# Side-chain edits in a minibinder against an HTH cro/C1-type domain-containing protein

The site on this HTH cro/C1-type domain-containing protein posed a mixed chemical problem: a binder had to cover nonpolar side chains on the target's helices while accommodating the charged groups and exposed loop backbone around them. The starting design was a helical minibinder of 94 residues. All structures and binding effects described here were computed, and none was measured.

Target sequence: MDIGSRLQSVRTGKGLSQRELAKRVGVTNSTISLIEQNKVSPSVSSLKKVLDGIPISLADFFTLDMDNDSQDGPFYSADDLPDLGNNDIHYFLVGKRRGARQMCILREVMPPGSDTGETMLAHDGEEGGVIVQGQVEITVGDRIRVLGPGEAYYFESRTPHRFRNVGSEPAILVSASTPPTF

Starting binder sequence: SKKRTAEYDESLRDLLVIFKARYEAAGDTSGAAHLQFMIDMVDRGEDFSDSEYRAAIIDFPGDPDLLFLLKFFRDALEGLDMEEDEEEARRRHQ

Predicted complex (target, then binder):
């Protein structure tokens, strides 16, 4: 979930157009539109001002999914999975329940050229996954291999590791780790 | 960062307290302790860095609302202030 889509959801849930909300708040229509499109990230002050026009408190805005029983599963549509990525690699989280989950399952989308970085990852636990589409170069310690659809990996996460999409098409994989990394 | 204000700190702190209380009620003492650590960082005037956000991803993997909140507050340190930055928002979209 990003700020723009959540703002759009609460605004439309109250039956407000972007213009109506902008009028209530005293900002331009384009300001609301840019925030909702994720073209700009608002400051805390700006977000609170916009939310007052709906109205919804900042606390309620950030806890909306905590009270949504339809998000508990056990089944999820593709659009229900929050993206925990940072605009390069997408990490779509399976299972939105809070608390002590034992597993982290992700649908990962790696655009061409994406790379977890030269400073390799290392953390407690175990992880594994299966390539669904495209090709992913995976480095685990001193070992490196390019995996394609149907091929898999499994390793102790304390071993330094790096994932790269060295192909020309998006790579998609499903991964699992424990203890959860997301 | 230039957008860290008393309002930023109060808002972040209040939200972290709400999440901590929910972790305590769920019996997740490790999560509650990490949330208290973050509250203490805010009280000391320390900024959330990329490494602090990554640590929260590790400790709160089943809480997309909390991760969404922390991502927003990290991004908001460079976020648009409507009164001061409206001209810049227009330039970003030309």
């Amino acid at each position: 979930m990003d700020i723009g889509s959540r703002l759009q959801s609460v605004r439309t849930g109250k039956g407000l157009s972007q213009r109506e909300l902008a009028k209530r708040v005293g900002v331009t229509n384009s300001t609301i539109s840019l925030i909702e499109q994720n073209k700009v990230s608002p400051s805390v002050s700006s977000l609170k001002k916009v939310l007052d026009g709906i109205p919804i408190s900042l606390a309620d805005f950030f806890t909306l999914d905590m009270d949504n029983d339809s998000q508990d599963g056990p089944f999820y549509s593709a659009d229900d999975l929050p993206d925990l990525g940072n605009n390069d690699i997408h990490y779509f989280l399976v299972g939105k329940r809070r608390g002590a989950r034992q597993m982290c399952i992700l649908r990962e989308v790696m655009p061409p050229g994406s790379d977890t970085g030269e400073t390799m990852l290392a953390h407690d636990g175990e992880e594994g996954g299966v390539i669904v589409q495209g090709q992913v170069e995976i480095t685990v310690g001193d070992r490196i291999r390019v995996l394609g659809p149907g091929e898999a990996y499994y390793f102790e996460s304390r071993t330094p590791h790096r994932f790269r999409n060295v192909g020309s098409e998006p790579a998609i994989l499903v991964s699992a780790s424990t203890p959860p990394t997301f | 960062s230039k957008k860290r204000t008393a309002e930023y700190d109060e808002s972040l702190r209040d939200l972290l307290v709400i999440f901590k209380a929910r972790y305590e009620a769920a019996g997740d003492t490790s999560g509650a302790a990490h949330l208290q650590f973050m509250i203490d960082m805010v009280d000391r005037g320390e900024d959330f860095s990329d490494s602090e956000y990554r640590a929260a991803i590790i400790d709160f993997p089943g809480d997309p609302d909390l991760l969404f909140l922390l991502k927003f507050f990290r991004d908001a340190l460079e976020g648009l202030d409507m009164e001061e930055d409206e001209e810049e928002a227009r330039r970003r979209h030309q």

## 1. D50→E/S51→G

The paired edits D50→E/S51→G, in binder helix 3, were predicted to strengthen binding. Neither original residue had a stable contact. In a shifted pose, the longer E50 reached target I89, Y91 and T116 and hydrogen-bonded to Y91, despite lying near the like-charged target D88. G51 formed a backbone hydrogen bond with target T116. This added anchoring probably helped, though neither edit was tested alone. Both were carried forward.

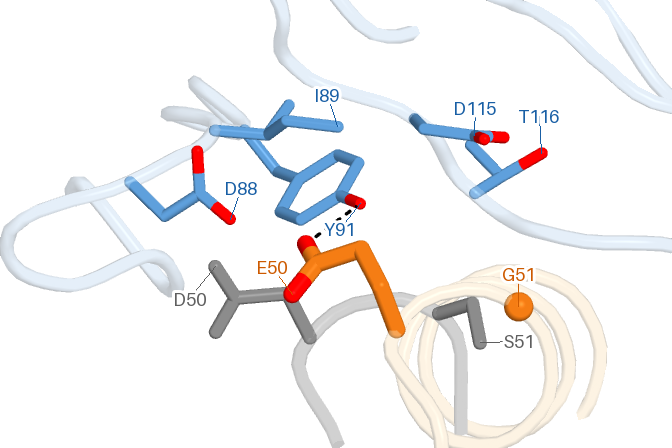
D50→E/S51→G near target D88, I89, Y91 and T116, with the old binder laid onto the new pose, old side chains in gray, new ones in orange and target residues in blue. Only one of the repeated predictions is pictured each time, with dashes for its possible hydrogen bonds; the description keeps to bonds found in a majority of the models.

## 2. S11→A

With S11→A in helix 1, predicted binding was unchanged from the best design so far. Serine had only grazed target V44, K48 and L58, and alanine stayed at the fringe of V44 and L58. The hydroxyl apparently contributed little, and the edit was not kept.

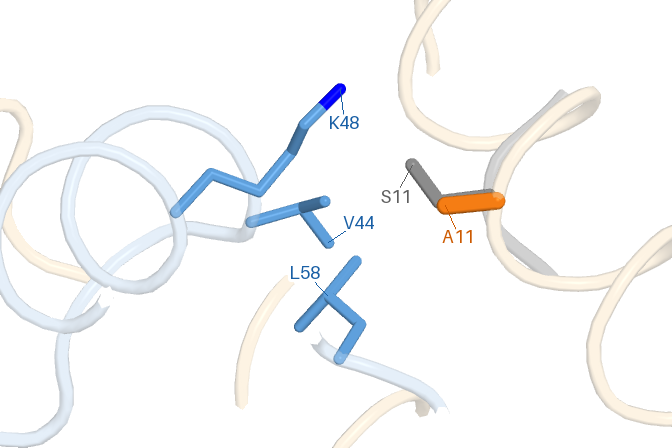
S11→A with target V44, K48 and L58.

## 3. S49→Y/I57→V

The variant S49→Y/I57→V was expected to be a weaker binder and was set aside. Binder loop residue 49 exchanged a marginal contact with target T116 for contact with T119. In helix 3, valine met the same target residues as isoleucine: L84, Y91 and L106. The smaller side chain may have filled this hydrophobic patch less well, but the tyrosine, or hydrogen bonds lost elsewhere, could also have been responsible.

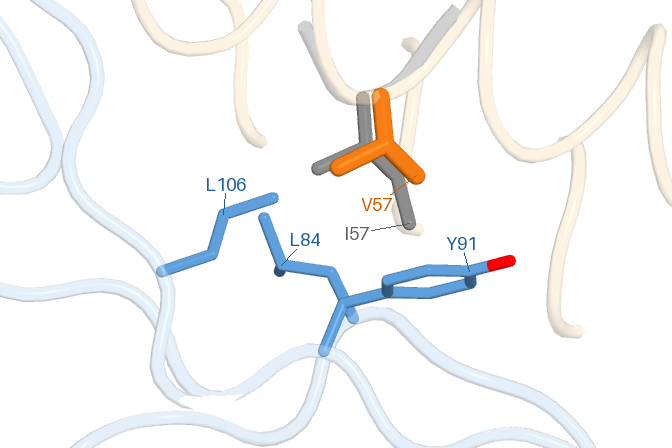
I57→V with target L84, Y91 and L106.

## 4. E52→V

E52→V in helix 3 was computed to be neutral. Glutamate had hydrogen-bonded to the backbone of target M120, whereas valine found no lasting partner. That bond therefore seemed dispensable, although E52 was retained.

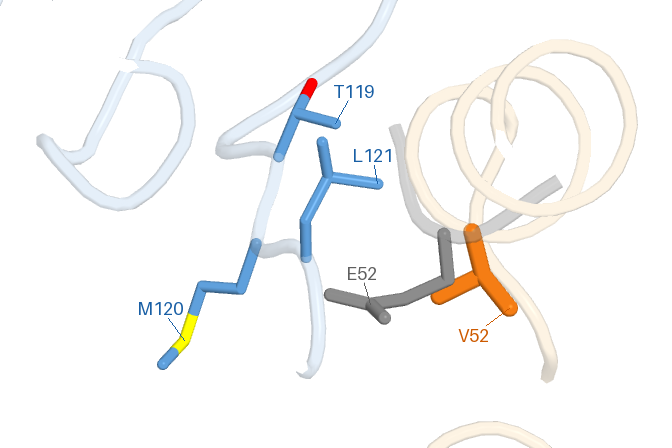
E52→V with target T119, M120 and L121.

## 5. E86→L

By the model, E86→L in helix 5 left the design about as likely to bind. Glutamate had skimmed target G26, while leucine rested against target T31. The added nonpolar contact brought no evident gain, and the edit was dropped.

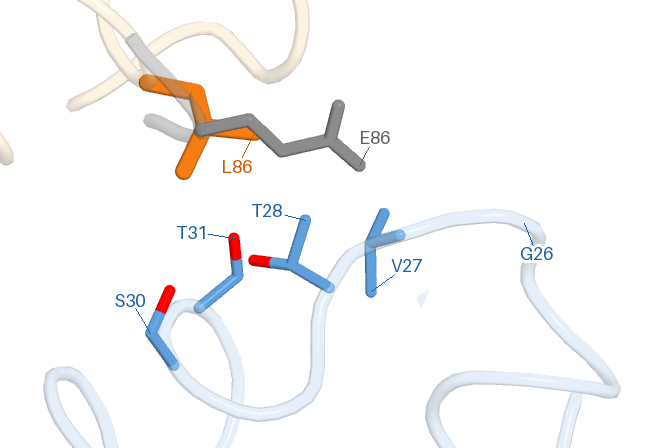
E86→L with target G26, V27, T28, S30 and T31.

## 6. E52→W

E52→W made no appreciable difference to predicted binding and was not adopted. The hydrogen bond to target M120 disappeared again, and the large indole ring only brushed target L121. Together with the valine variant, this suggested a position with little preference for size or charge.

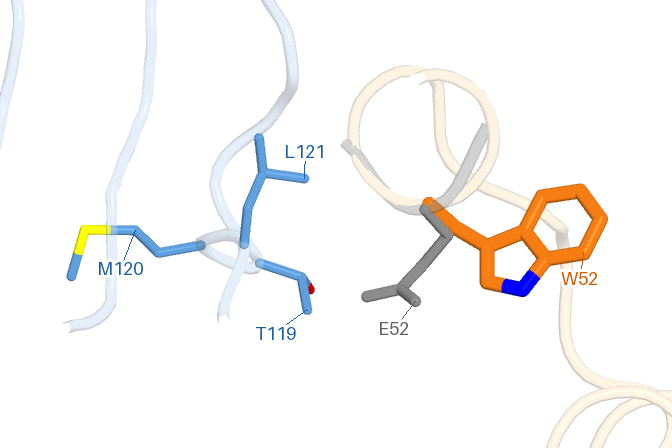
E52→W with target T119, M120 and L121.

## 7. E7→V/R54→W/D65→R

The combination E7→V/R54→W/D65→R was computed to be neutral overall. Binder position 7 lost its salt bridge to target K48. Position 54 gave up salt bridges to target E108 and E127, along with contacts to Y91 and F163. Binder position 65 traded salt bridges with target R6 and R98 for pairing with D69, close to the like-charged R97.

The pose shifted, and binder R22 paired with target D67. The new interactions may have offset the losses, so the result did not show that the original charges were unimportant. None of the edits was kept.

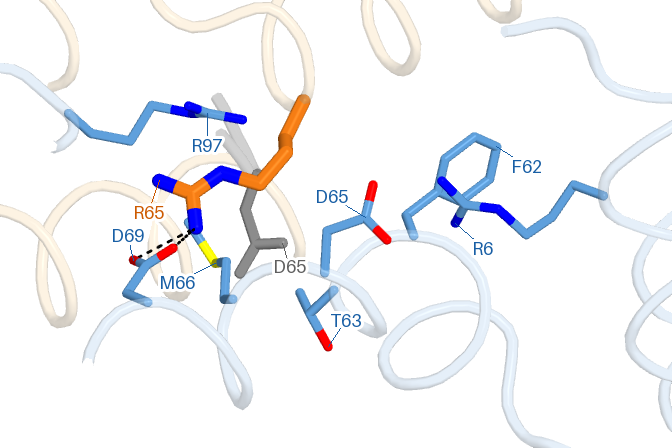
Binder D65→R with target R6, D65, M66, D69 and R97.

## 8. S11→R/L69→M

Predicted binding was unchanged by S11→R/L69→M. Arginine reached target V44, K48 and L58, but placed a positive charge beside K48, which lost its salt bridge to binder E7. Closer packing and poorer electrostatics may have cancelled. In helix 4, methionine lay against target F62 as leucine had. The pair was not carried forward.

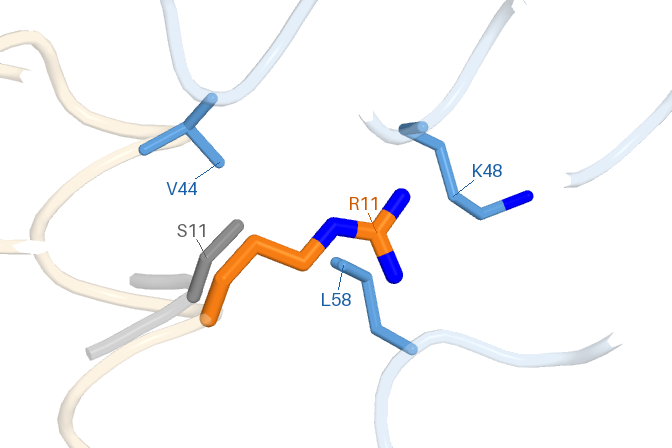
S11→R with target V44, K48 and L58.

## 9. Y8→L

Y8→L in helix 1 was predicted to weaken binding greatly. Tyrosine had rested on target V44, but the variant could not be placed reliably on the target, so its contacts offered no explanation. The aromatic ring may have supported the interface or the binder's own fold in a way that leucine could not. Y8 stayed.

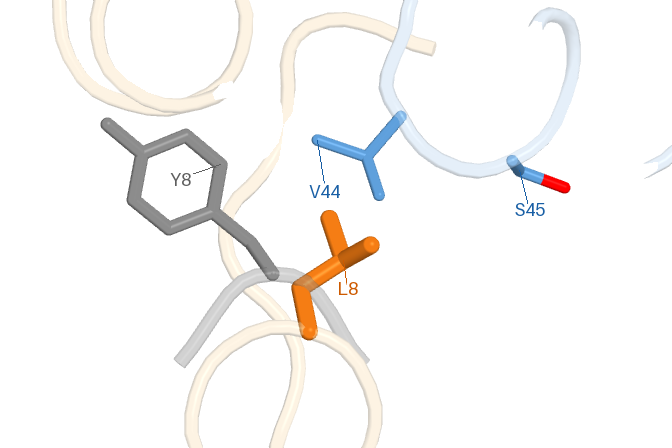
Y8→L with target V44 and S45, the variant laid onto the earlier design's pose.

## 10. D81→K

The charge reversal D81→K, in the loop before helix 5, was expected to give an equally strong binder. Aspartate had made only glancing contact with target S43 and S46, and lysine made none that persisted. Charge seemed to matter little at this peripheral position, and the edit was not kept.

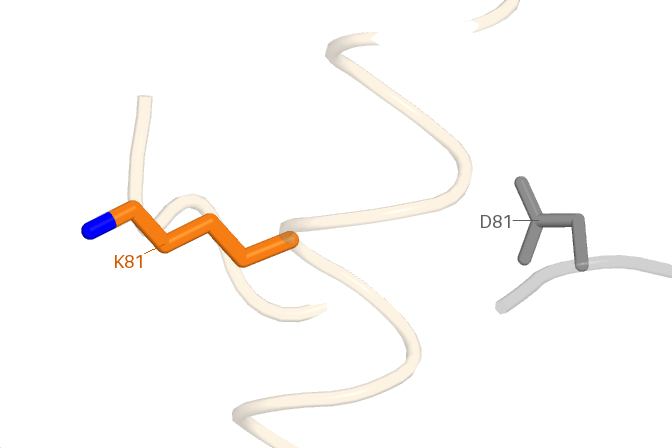
D81→K, with the old binder laid onto the new pose and no target residue close enough to draw.

## 11. D85→F

D85→F in helix 5 was computed to be strongly favorable. Aspartate had no stable partner, whereas phenylalanine settled among target T31, L34, I35, V40, S41 and P42. This largely nonpolar patch offered little to a carboxylate, which is costly to remove from water, and covering it with an aromatic ring probably explained the large gain. Neighboring binder E86 also gained contact with target V27. The edit joined E50 and G51 in the best design so far.

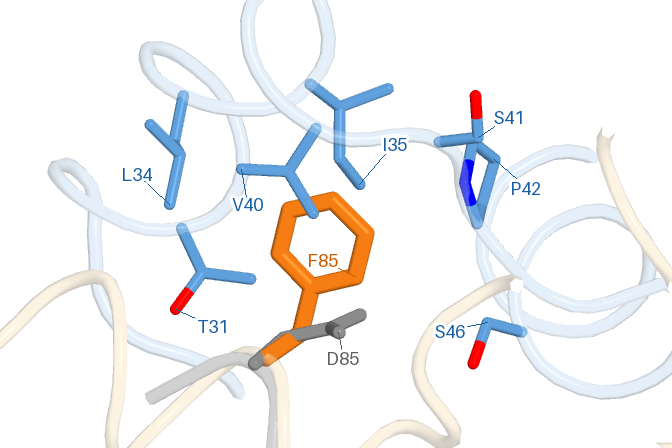
D85→F with target T31, L34, I35, V40, S41 and P42.

## 12. F68→L

After F68→L in helix 4, predicted binding was about the same. Leucine preserved the contacts with target D2, I3, R6 and F62 but lost those with M1 and F61. A smaller hydrophobic residue appeared sufficient here, and the variant was not adopted.

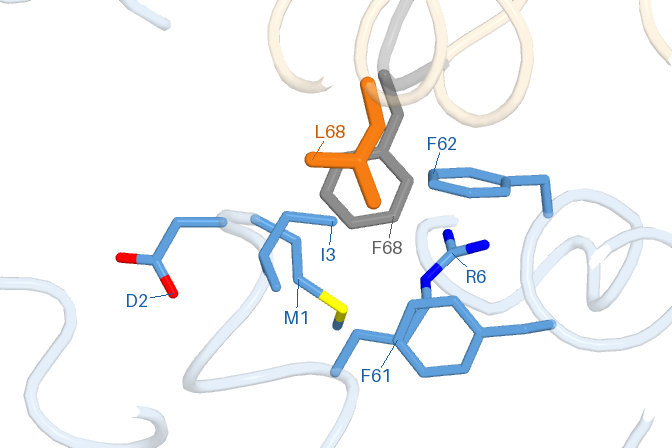
F68→L with target M1, D2, I3, R6, F61 and F62.

## 13. D59→R/F68→L/L69→M

The variant D59→R/F68→L/L69→M was more likely to bind, by the model. In helix 3, binder position 59 exchanged backbone hydrogen bonding to target T181 for contact with P180. Binder L68 again met target D2, I3, R6 and F62, and M69 maintained the contact with F62.

F68→L had been neutral alone, and L69→M had been part of a neutral pair. That made R59 a plausible contributor, but it was never isolated, and joint repacking around target F62 was also possible. All three edits were carried forward.

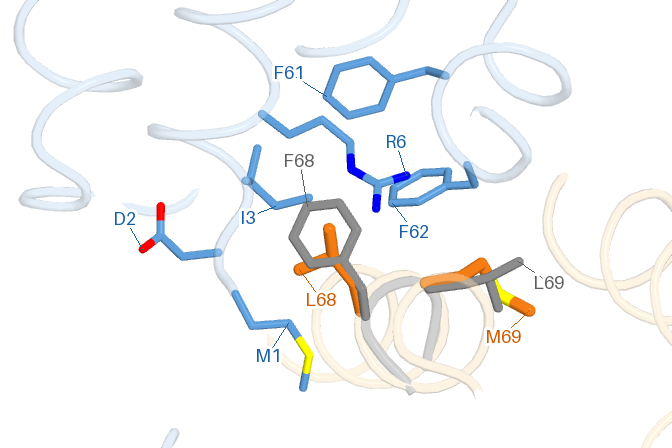
F68→L/L69→M with target M1, D2, I3, R6, F61 and F62.

## 14. S11→D/G51→T/D75→Y

With S11→D/G51→T/D75→Y, predicted binding was sharply reduced. Binder D11 formed a salt bridge to target K48, T51 added hydrogen bonds to target T116 while keeping the backbone one, and Y75 lay against target G85 and N86, where aspartate had scarcely reached S41 and N86.

Although binder D65 lost its salt bridge to target R98, the contacts did not explain so large a decline. Strain from replacing glycine or the cost of burying polar groups might have contributed, but no single edit could be blamed. All were discarded.

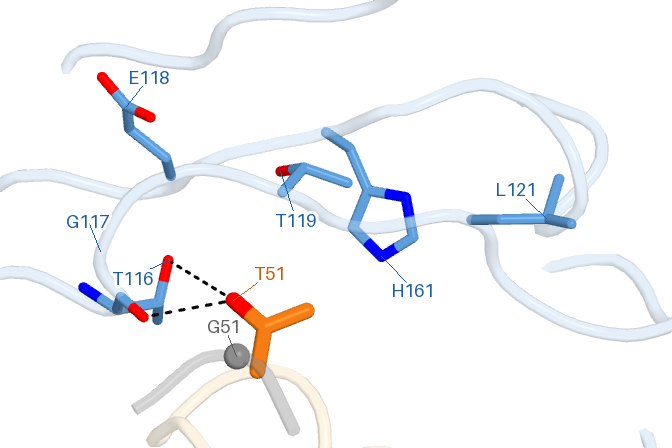
G51→T with target T116, G117, E118, T119, L121 and H161.

## 15. M69→W

M69→W was predicted neither to strengthen nor to weaken binding. Tryptophan contacted target F62 just as methionine had, while binder L15 lost touch with target L58 and A59. The extra bulk seemed tolerated without benefit, and M69 remained.

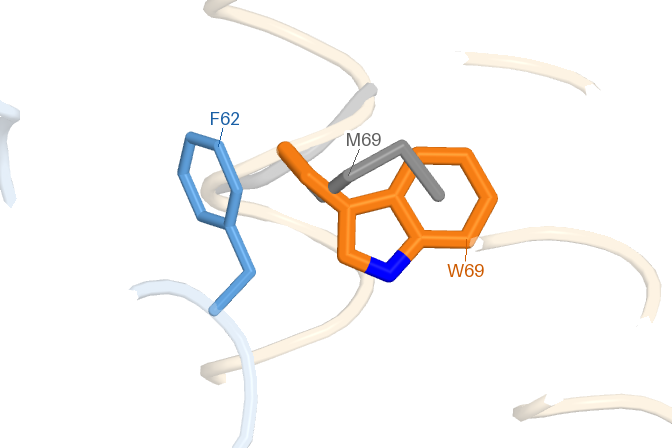
M69→W with target F62.

## The resulting design

Variant 13 was the best design overall. It carried D50→E/S51→G/D59→R/F68→L/L69→M/D85→F and was expected to be a much stronger binder than the start, with a confidently modelled interface.

Final binder sequence: SKKRTAEYDESLRDLLVIFKARYEAAGDTSGAAHLQFMIDMVDRGEDFSEGEYRAAIIRFPGDPDLLLMLKFFRDALEGLDMEEFEEEARRRHQ

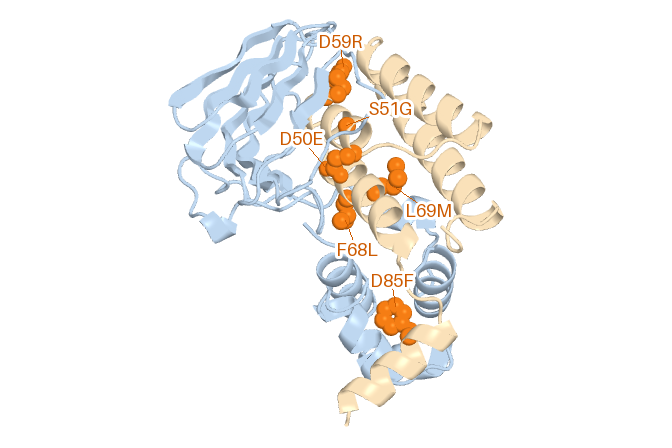
The whole final complex, with the target in pale blue, the binder in pale orange and side chains that differ from the start as orange spheres.

## What the predictions favored

The predictions favored hydrophobic coverage of the target's helical region. The clearest single-edit evidence supported phenylalanine at binder position 85, against target L34, I35, V40 and P42, and tyrosine at position 8, beside target V44. Around target F62, several nonpolar side chains served: phenylalanine or leucine at binder position 68, and leucine, methionine or tryptophan at 69. Binder L15, F72 and F73 also covered this surface but were never varied.

Along binder helix 3, the model favored E50 with G51, near target Y91 and T116, and R59 when combined with L68 and M69. The best design also kept I57 on target L84, Y91 and L106, and complementary charges at binder E7, R54 and D65, although a shifted pose tolerated their joint replacement. Binder positions 52, 81 and 86 were indifferent to the substitutions tried.

The predictions argued against aspartate at binder position 85, leucine at 8, and the combinations S49→Y/I57→V and S11→D/G51→T/D75→Y. Added bulk or extra polar contacts did not by themselves ensure better predicted binding, and the largest gain came where a nonpolar side chain met a nonpolar patch.